# Substitutions in an antibody against an ApeI dehydratase-like protein

The target was an ApeI dehydratase-like domain-containing protein from Pseudomonadota.

Target sequence: MSLPDAQLIEHGDTAVRLRILAEAGLVHFQGHFPGTPILPGVAQVDWAIRFAQQYFSPAGSCERIEALKFNDRVLPGETLELRLDWSADKATLRFAYTADGQAKSSGKVVFNP

The starting binder was an antibody Fv: VH: QVQLQESGPGLVKPSETLSLTCTVSGFSVSSASFHWVRQAPGKGLEWLGVINHSGKTNYNTPFTSRLTISVDTSKNQFSLKLSSVTAADTAVYYCAREKNSALLHWGQGTLVTVSS VL: EIVLTQSPDFQSVTPKEKVTITCRASQSVKKFFHWYQQKPDQSPKLLIKHASSLESGIPSRFSGSGSGTDFTLTINSLEAEDAATYYCQQTYSTISTFGQGTKLEIK

A model of the two together, with the target as the first chain:
Amino acid sequence: MSLPDAQLIEHGDTAVRLRILAEAGLVHFQGHFPGTPILPGVAQVDWAIRFAQQYFSPAGSCERIEALKFNDRVLPGETLELRLDWSADKATLRFAYTADGQAKSSGKVVFNP
Amino acid sequence: QVQLQESGPGLVKPSETLSLTCTVSGFSVSSASFHWVRQAPGKGLEWLGVINHSGKTNYNTPFTSRLTISVDTSKNQFSLKLSSVTAADTAVYYCAREKNSALLHWGQGTLVTVSS
Amino acid sequence: EIVLTQSPDFQSVTPKEKVTITCRASQSVKKFFHWYQQKPDQSPKLLIKHASSLESGIPSRFSGSGSGTDFTLTINSLEAEDAATYYCQQTYSTISTFGQGTKLEIK
């Protein structure tokens, strides 16, 4: 599955901010749900992990996901901001999605060393 | 209903600071990104800058040394200060609220004339 | 800086005609690209976001297409109220820019 169109807003050693377009044509909206397209929570987590792998190069794979929270639905055509905060000594990613300043989802991903 | 309203002096002397306020109603100023855009008489739109929900700013390159955008959450306002103005800064100034990367809500605009 | 160049600068049109306005970006902006309408003495109004998504409340005679560097706004059957200046905008860069505008007048 390809990553969505994204704009790199900030790139630091331990933090990245991206702007992501949730295009109506994304495959993730197909069948989820008919007549009411909503971006799946698993897609949001998957994107956060894959962007973190691109920018922080964690040594191991995802071990577990903690503190997962879905505050609001992400609809087709929304522009998301994704904040990624990386702690290399703990092999831990914290991610948060917002749209227009409103919380959409957040969580913590622990990677194998 | 989200509404934006520009206010400030309509006349500013050269070399002084242009100061405008945008009052936001129907929406919290701390939960969105807000932009300033201007339009010189008979000319096109010129993007000046943005302040996001966390208070971070980005300014158009020609304005980086003269422009300050700030927010006052207690009054639900954000503001523009443009220092060292000249006649070239005469324009209608618009405030706007960003939604999904685009400027969805606009104020009515306020004309600022820079003249002795 | 990403420069947006609109064409034409000006067009005099007859009601019911199909109107096409183009905007070319100096580098790719993907779909972080929007169209605005500004009627005389009014604030700009968002028509189309993300190149092709029609904003709520905008008549279906307006449509947009494109991605990357080449974008088009189409008014399929022009109405008298569509006399306005039209602007493109990119928001791909942290420094946003507008095109120079396209003025439509009714014959």
């Amino acid at each position: 599955m390809s990553l969505p169109d994204a704009q790199l807003i900030e790139h630091g050693d331990t933090a990245v901010r991206l702007r992501i377009l949730a295009e109506a044509g994304l495959v993730h909206f197909q069948g989820h749900f008919p007549g009411t397209p909503i971006l799946p929570g698993v897609a949001q987590v998957d994107w956060a992990i894959r962007f973190a792998q691109q920018y922080f190069s964690p040594a191991g794979s995802c071990e577990r996901i903690e503190a997962l929270k879905f505050n609001d639905r992400v609809l087709p055509g929304e522009t998301l901001e994704l904040r990624l905060d990386w702690s290399a000594d703990k092999a831990t990613l914290r991610f948060a999605y917002t749209a227009d300043g409103q919380a959409k989802s957040s969580g913590k991903v622990v990677f194998n060393p | 209903q989200v509404q934006l309203q520009e206010s400030g002096p309509g006349l500013v002397k050269p070399s002084e600071t242009l100061s405008l306020t945008c009052t936001v109603s129907g929406f919290s100023v701390s939960s969105a990104s807000f932009h300033w855009v201007r339009q010189a008489p008979g000319k096109g739109l010129e993007w000046l800058g943005v302040i996001n929900h966390s208070g971070k700013t980005n300014y158009n390159t020609p304005f980086t040394s003269r422009l300050t955008i700030s927010v006052d959450t207690s009054k639900n306002q954000f503001s523009l200060k443009l220092s060292s103005v000249t006649a070239a800064d005469t324009a209608v100034y618009y405030c706007a609220r960003e939604k999904n990367s685009a400027l969805l809500h606009w104020g009515q605009g306020t004309l600022v004339t820079v003249s002795s | 800086e990403i420069v947006l160049t609109q064409s034409p600068d000006f067009q005099s049109v007859t009601p019911k005609e199909k109107v096409t306005i183009t905007c070319r970006a100096s580098q790719s902006v993907k779909k972080f690209f929007h169209w605005y309408q500004q009627k005389p003495d009014q604030s700009p109004k968002l028509l189309i976001k993300h190149a092709s998504s029609l904003e709520s409340g905008i008549p279906s005679r307006f449509s947009g297409s494109g991605s990357g560097t080449d974008f088009t706004l189409t008014i399929n059957s022009l109405e008298a109220e569509d006399a306005a200046t039209y602007y493109c905008q990119q928001t791909y860069s942290t420094i946003s820019t507008f095109g120079q505008g396209t003025k439509l007048e009714i014959k």

The modelled site covered target strands bearing Gln7, Arg19 to Leu21, Gly77 to Thr79, Glu81 and Gln102, along with loop residues Asp5, Glu23, Asp100 and Gly101. Binder residues are labelled heavy or light, and all others belong to the target. Numbering runs sequentially along each chain.

All structures and binding effects described here were computed, and none was measured. Each mutant was built from the best design so far, the incumbent, and compared with it.

## Light H50W

Substituting tryptophan for histidine in CDR-L2 gave a poorer predicted binder. Neither this mutant nor the starting antibody could be placed reliably on the target, so contacts offered no explanation.

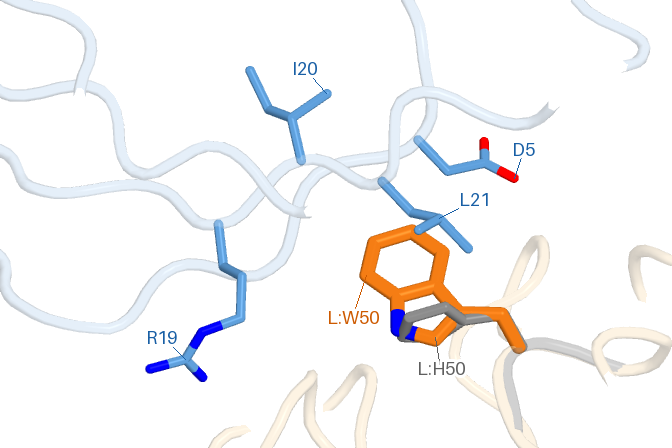
Light H50W near target Asp5, Arg19, Ile20 and Leu21, with the old binder overlaid on the new pose (old side chain gray, new orange, target blue). Dashes in these pictures mark polar contacts in a single prediction; only those that persist from model to model count as bonds in the text.

## Heavy K56R and light T91V

This pair, in CDR-H2 and CDR-L3, was predicted to be helpful, and the mutant became the incumbent. The antibody now adopted a well-defined position. Heavy Arg56 formed a salt bridge with Glu10, although it also lay near the similarly charged Arg17. Light Val91 hydrogen-bonded through its backbone to Arg19. This comparison alone could not divide the credit between them.

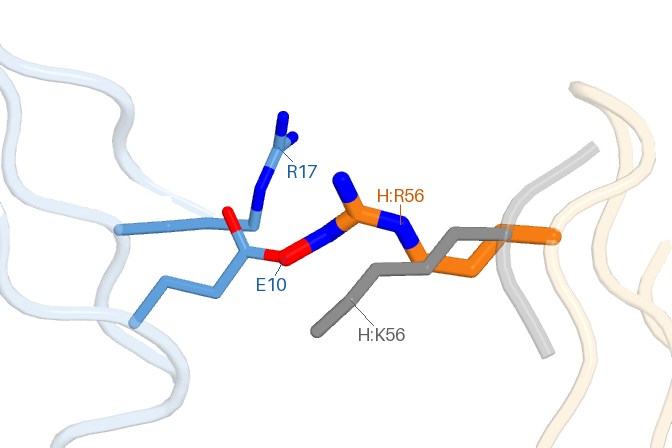
Heavy K56R with target Glu10 and Arg17.

## Light F32Y and light V91I

Together, these substitutions were expected to reduce affinity. In the incumbent, light Phe32 of CDR-L1 rested against Asp5, Ala6, Gln7, Arg19 and Leu21, while light Val91 also engaged Arg19. Adding a hydroxyl to one and a carbon to the other left the binding geometry uncertain. Crowding around Arg19 was one possible cause.

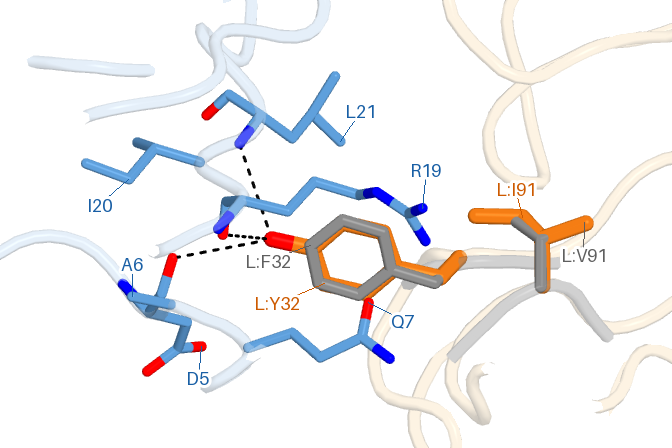
Light F32Y and V91I with target Asp5 to Gln7 and Arg19 to Leu21.

## Heavy S101Y

This CDR-H3 mutant was a far poorer predicted binder. Heavy Ser101 had sat against Thr79, and with tyrosine there the antibody had no dependable placement. A space suited to serine probably could not hold an aromatic ring.

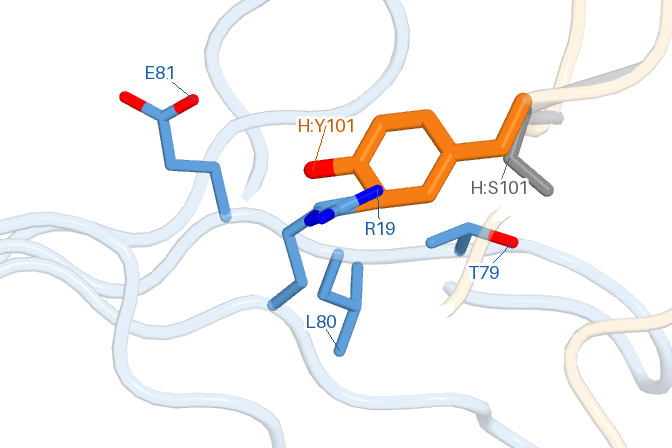
Heavy S101Y with target Arg19, Thr79, Leu80 and Glu81.

## Light H50W, revisited

On the current incumbent, light H50W was again predicted to be harmful. Light His50 had contacted Leu21 and hydrogen-bonded to Thr79. Tryptophan lay against both residues but lost the bond, suggesting that a larger surface did not make up for a well-placed polar atom.

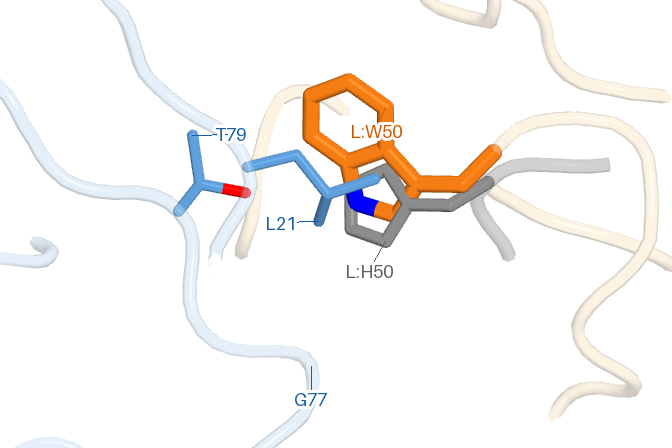
Light H50W with target Leu21, Gly77 and Thr79.

## Heavy S31K and light F32I

Affinity was expected to fall sharply with this pair. Heavy Ser31, in CDR-H1, had only grazed Asp100 and Gln102, whereas light Phe32 had covered a broad patch. Losing that flat ring was a plausible cause, but the mutant's position was too uncertain to interpret, and the lysine may have contributed.

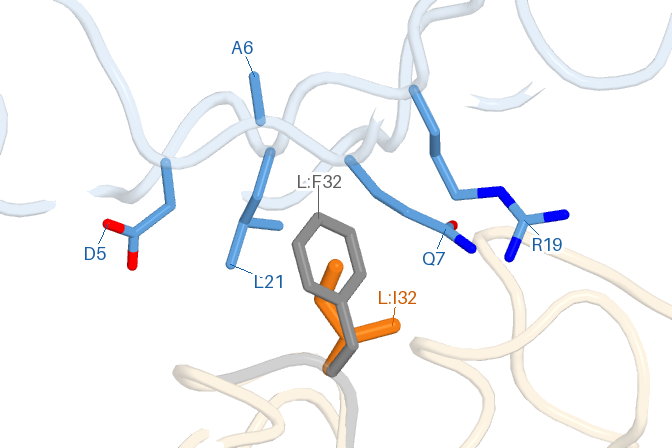
Light F32I, overlaid on the earlier design's pose, with target Asp5, Ala6, Gln7, Arg19 and Leu21.

## Light F32W

Tryptophan at light position 32 produced a better predicted binder and was carried forward. The larger ring kept Arg19 and Leu21, left Asp5, Ala6 and Gln7, and reached Ile20 and Thr79. Nearby, light Lys30 gained a salt bridge with Asp5, while light Lys31 lost one with Glu23.

An indole offers a broad face to both leucine and the hydrocarbon stem of arginine. A better fit across these strand residues probably explained the gain.

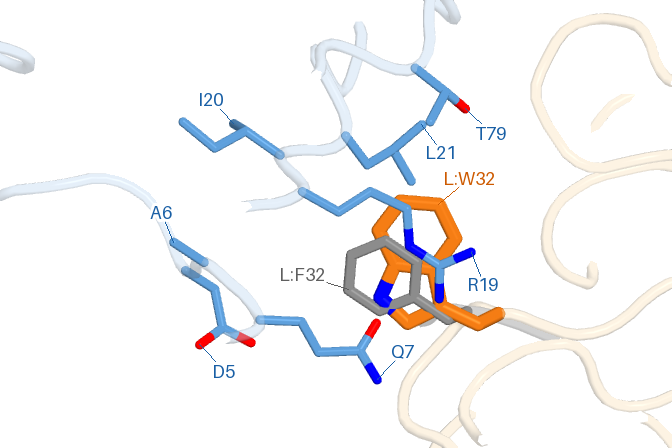
Light F32W with target Asp5 to Gln7, Arg19 to Leu21, and Thr79.

## Heavy F34L and light W32F

This combination was predicted to be harmful. Heavy position 34, in CDR-H1, made no consistent target contact with either side chain. Light Phe32 returned to its former patch, giving up Ile20 and Thr79, and light Lys30 traded its Asp5 salt bridge for a hydrogen bond to the Ala6 backbone. New contacts from heavy Lys99 to Asp100 and heavy Ser101 to Thr79 apparently did not compensate.

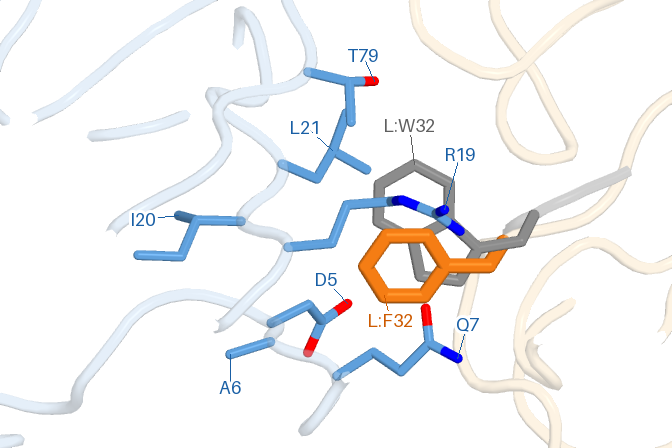
Light W32F with target Asp5 to Gln7, Arg19 to Leu21, and Thr79.

## Heavy S31T and light W32F

A poorer predicted binder resulted from this pairing too. Heavy Thr31 brushed Asp100, Gly101 and Gln102 just as serine had. Light Phe32 and light Lys30 shifted as in the preceding mutant, and light Lys31 regained its Glu23 salt bridge. The loss of tryptophan, common to both mutants, was the likeliest cause.

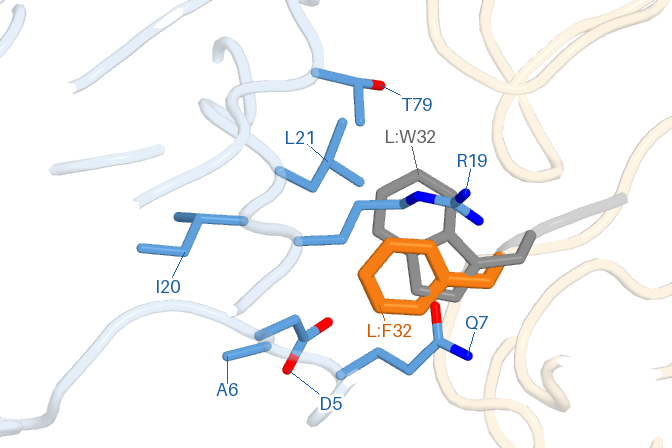
Light W32F among target residues including Gln7, Arg19, Ile20, Leu21 and Thr79.

## Heavy H53Y and light W32Y

The two tyrosines were expected to reduce affinity greatly. In CDR-H2, heavy Tyr53 kept histidine's contact with Gly101 and added a hydrogen bond to Glu81. Light Tyr32 lay against Arg19 and Leu21 and bonded to their backbones, but no longer reached Ile20 or Thr79.

New hydrogen bonds need not help, since polar groups must shed water to form them. Here they may have been poor compensation for the indole's packing.

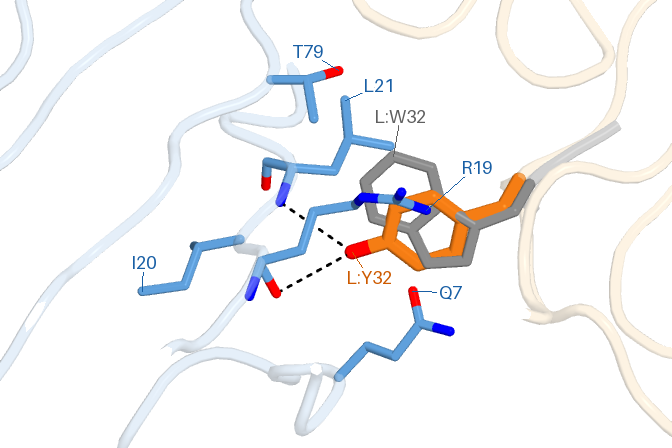
Light W32Y with target Gln7, Arg19, Ile20, Leu21 and Thr79.

## Light V91T

Restoring the original threonine gave a much poorer predicted binder. The backbone hydrogen bond to Arg19 survived, so the contacts did not explain the drop. Threonine resembles valine in shape but replaces a methyl with a hydroxyl, which may have been unfavorable for local packing. This single reversal showed that light Val91 mattered in its own right.

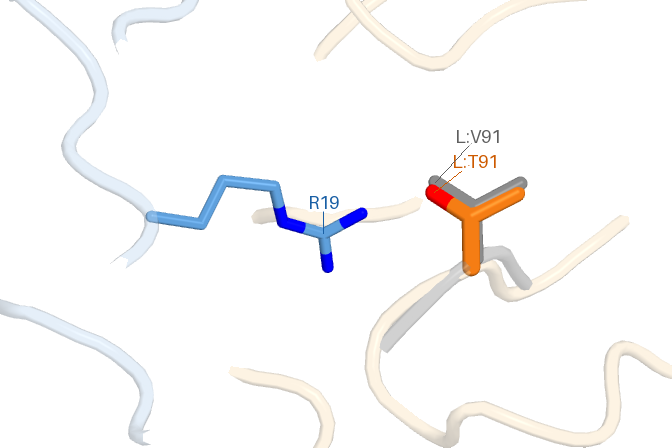
Light V91T with target Arg19.

## Light K31N and light S93H

These substitutions, in CDR-L1 and CDR-L3, were predicted to be harmful. Light Asn31, like the lysine before it, only skimmed Leu21 and Glu23. Light His93 made marginal contact with Gln7, where serine had had no regular partner. Elsewhere, light His50 lost its hydrogen bond to Thr79, an indirect change that may have accounted for the decline.

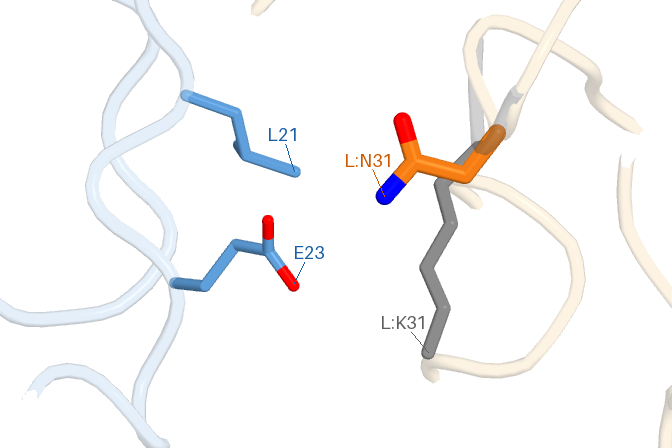
Light K31N with target Leu21 and Glu23.

## Heavy S31T and heavy H53Y

This pair was predicted to be harmless but brought no clear gain, so the incumbent stayed. Heavy Thr31 kept serine's glancing contacts, heavy Tyr53 again met Gly101 and bonded to Glu81, and light Lys31 gained a salt bridge with Glu23.

Each substitution had previously accompanied a replacement of light Trp32. Their neutrality together pointed to that replacement as the main source of those losses.

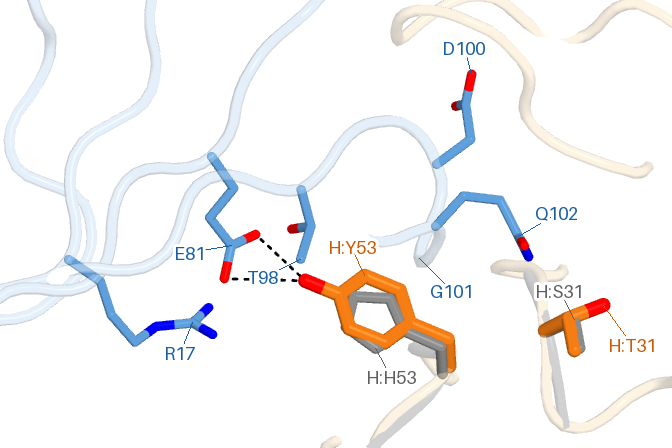
Heavy H53Y and S31T with target Arg17, Glu81, Thr98 and Asp100 to Gln102.

## Heavy S31H and heavy N100Y

Reduced affinity was expected from this mutant. Heavy His31 remained peripheral. In CDR-H3, heavy Asn100 had rested against Glu78, bonded through its backbone to Thr79 and Asp100, and hydrogen-bonded to the Thr79 backbone. Tyrosine retained only the Asp100 bond, and light His50 also lost its bond to Thr79. The compact amide probably suited this polar network better than a bulky ring.

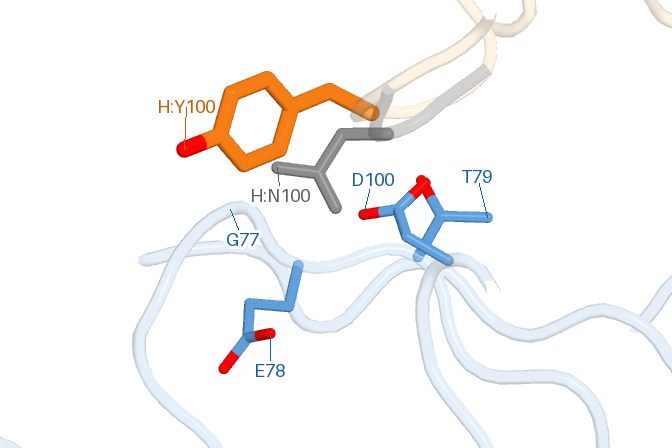
Heavy N100Y with target Gly77, Glu78, Thr79 and Asp100.

## Heavy F34V and light K30H

These substitutions were expected to enhance affinity, and both were kept. Light His30 replaced lysine's packing and salt bridge at Asp5 with a hydrogen bond, while light Lys31 gained the Glu23 salt bridge. Heavy Val34, like phenylalanine, had no lasting target contact, so any effect from it was presumably indirect. The Glu23 bridge had also appeared in mutants that did not improve, and neither substitution was tried alone, leaving the source of the gain unresolved.

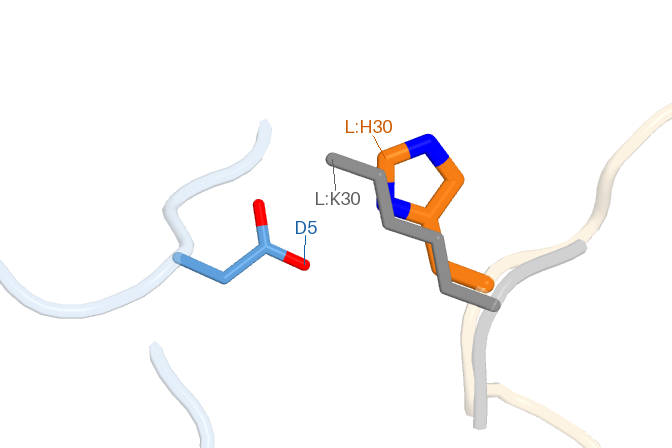
Light K30H with target Asp5.

## The resulting design

The best design carried heavy F34V and K56R with light K30H, F32W and T91V. It was a far better predicted binder than the starting antibody, with a confidently modelled interface.

Its sequence was: VH: QVQLQESGPGLVKPSETLSLTCTVSGFSVSSASVHWVRQAPGKGLEWLGVINHSGRTNYNTPFTSRLTISVDTSKNQFSLKLSSVTAADTAVYYCAREKNSALLHWGQGTLVTVSS VL: EIVLTQSPDFQSVTPKEKVTITCRASQSVHKWFHWYQQKPDQSPKLLIKHASSLESGIPSRFSGSGSGTDFTLTINSLEAEDAATYYCQQVYSTISTFGQGTKLEIK

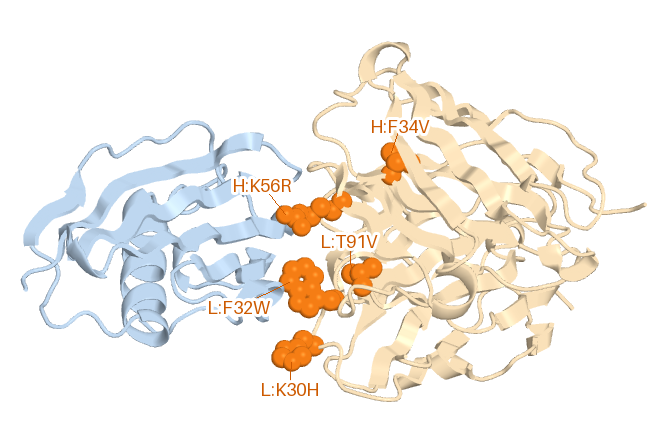
The whole final complex, with the target pale blue, the binder pale orange and side chains differing from the start as orange spheres.

## What this target wanted from a binder

The predictions most clearly favored tryptophan at light 32, spread across Arg19, Ile20, Leu21 and Thr79, and the small nonpolar valine at light 91. Around Thr79 they favored compact polar side chains: histidine at light 50, serine at heavy 101 and, less certainly, asparagine at heavy 100.

Light His30 and light Lys31 supplied partners for the acidic Asp5 and Glu23, light Tyr92 engaged Gln7, and heavy His53 met Gly101. Heavy Val34, heavy Arg56 and light His30 were favored only within pairs, and the arginine's Glu10 bridge was not among the final contacts. Heavy Glu98 remained near Asp100, a possible repulsion that went untested.

The predictions argued against shrinking light Trp32, putting threonine at light 91, crowding Thr79 with further bulky rings, or trading broad packing for extra hydrogen bonds.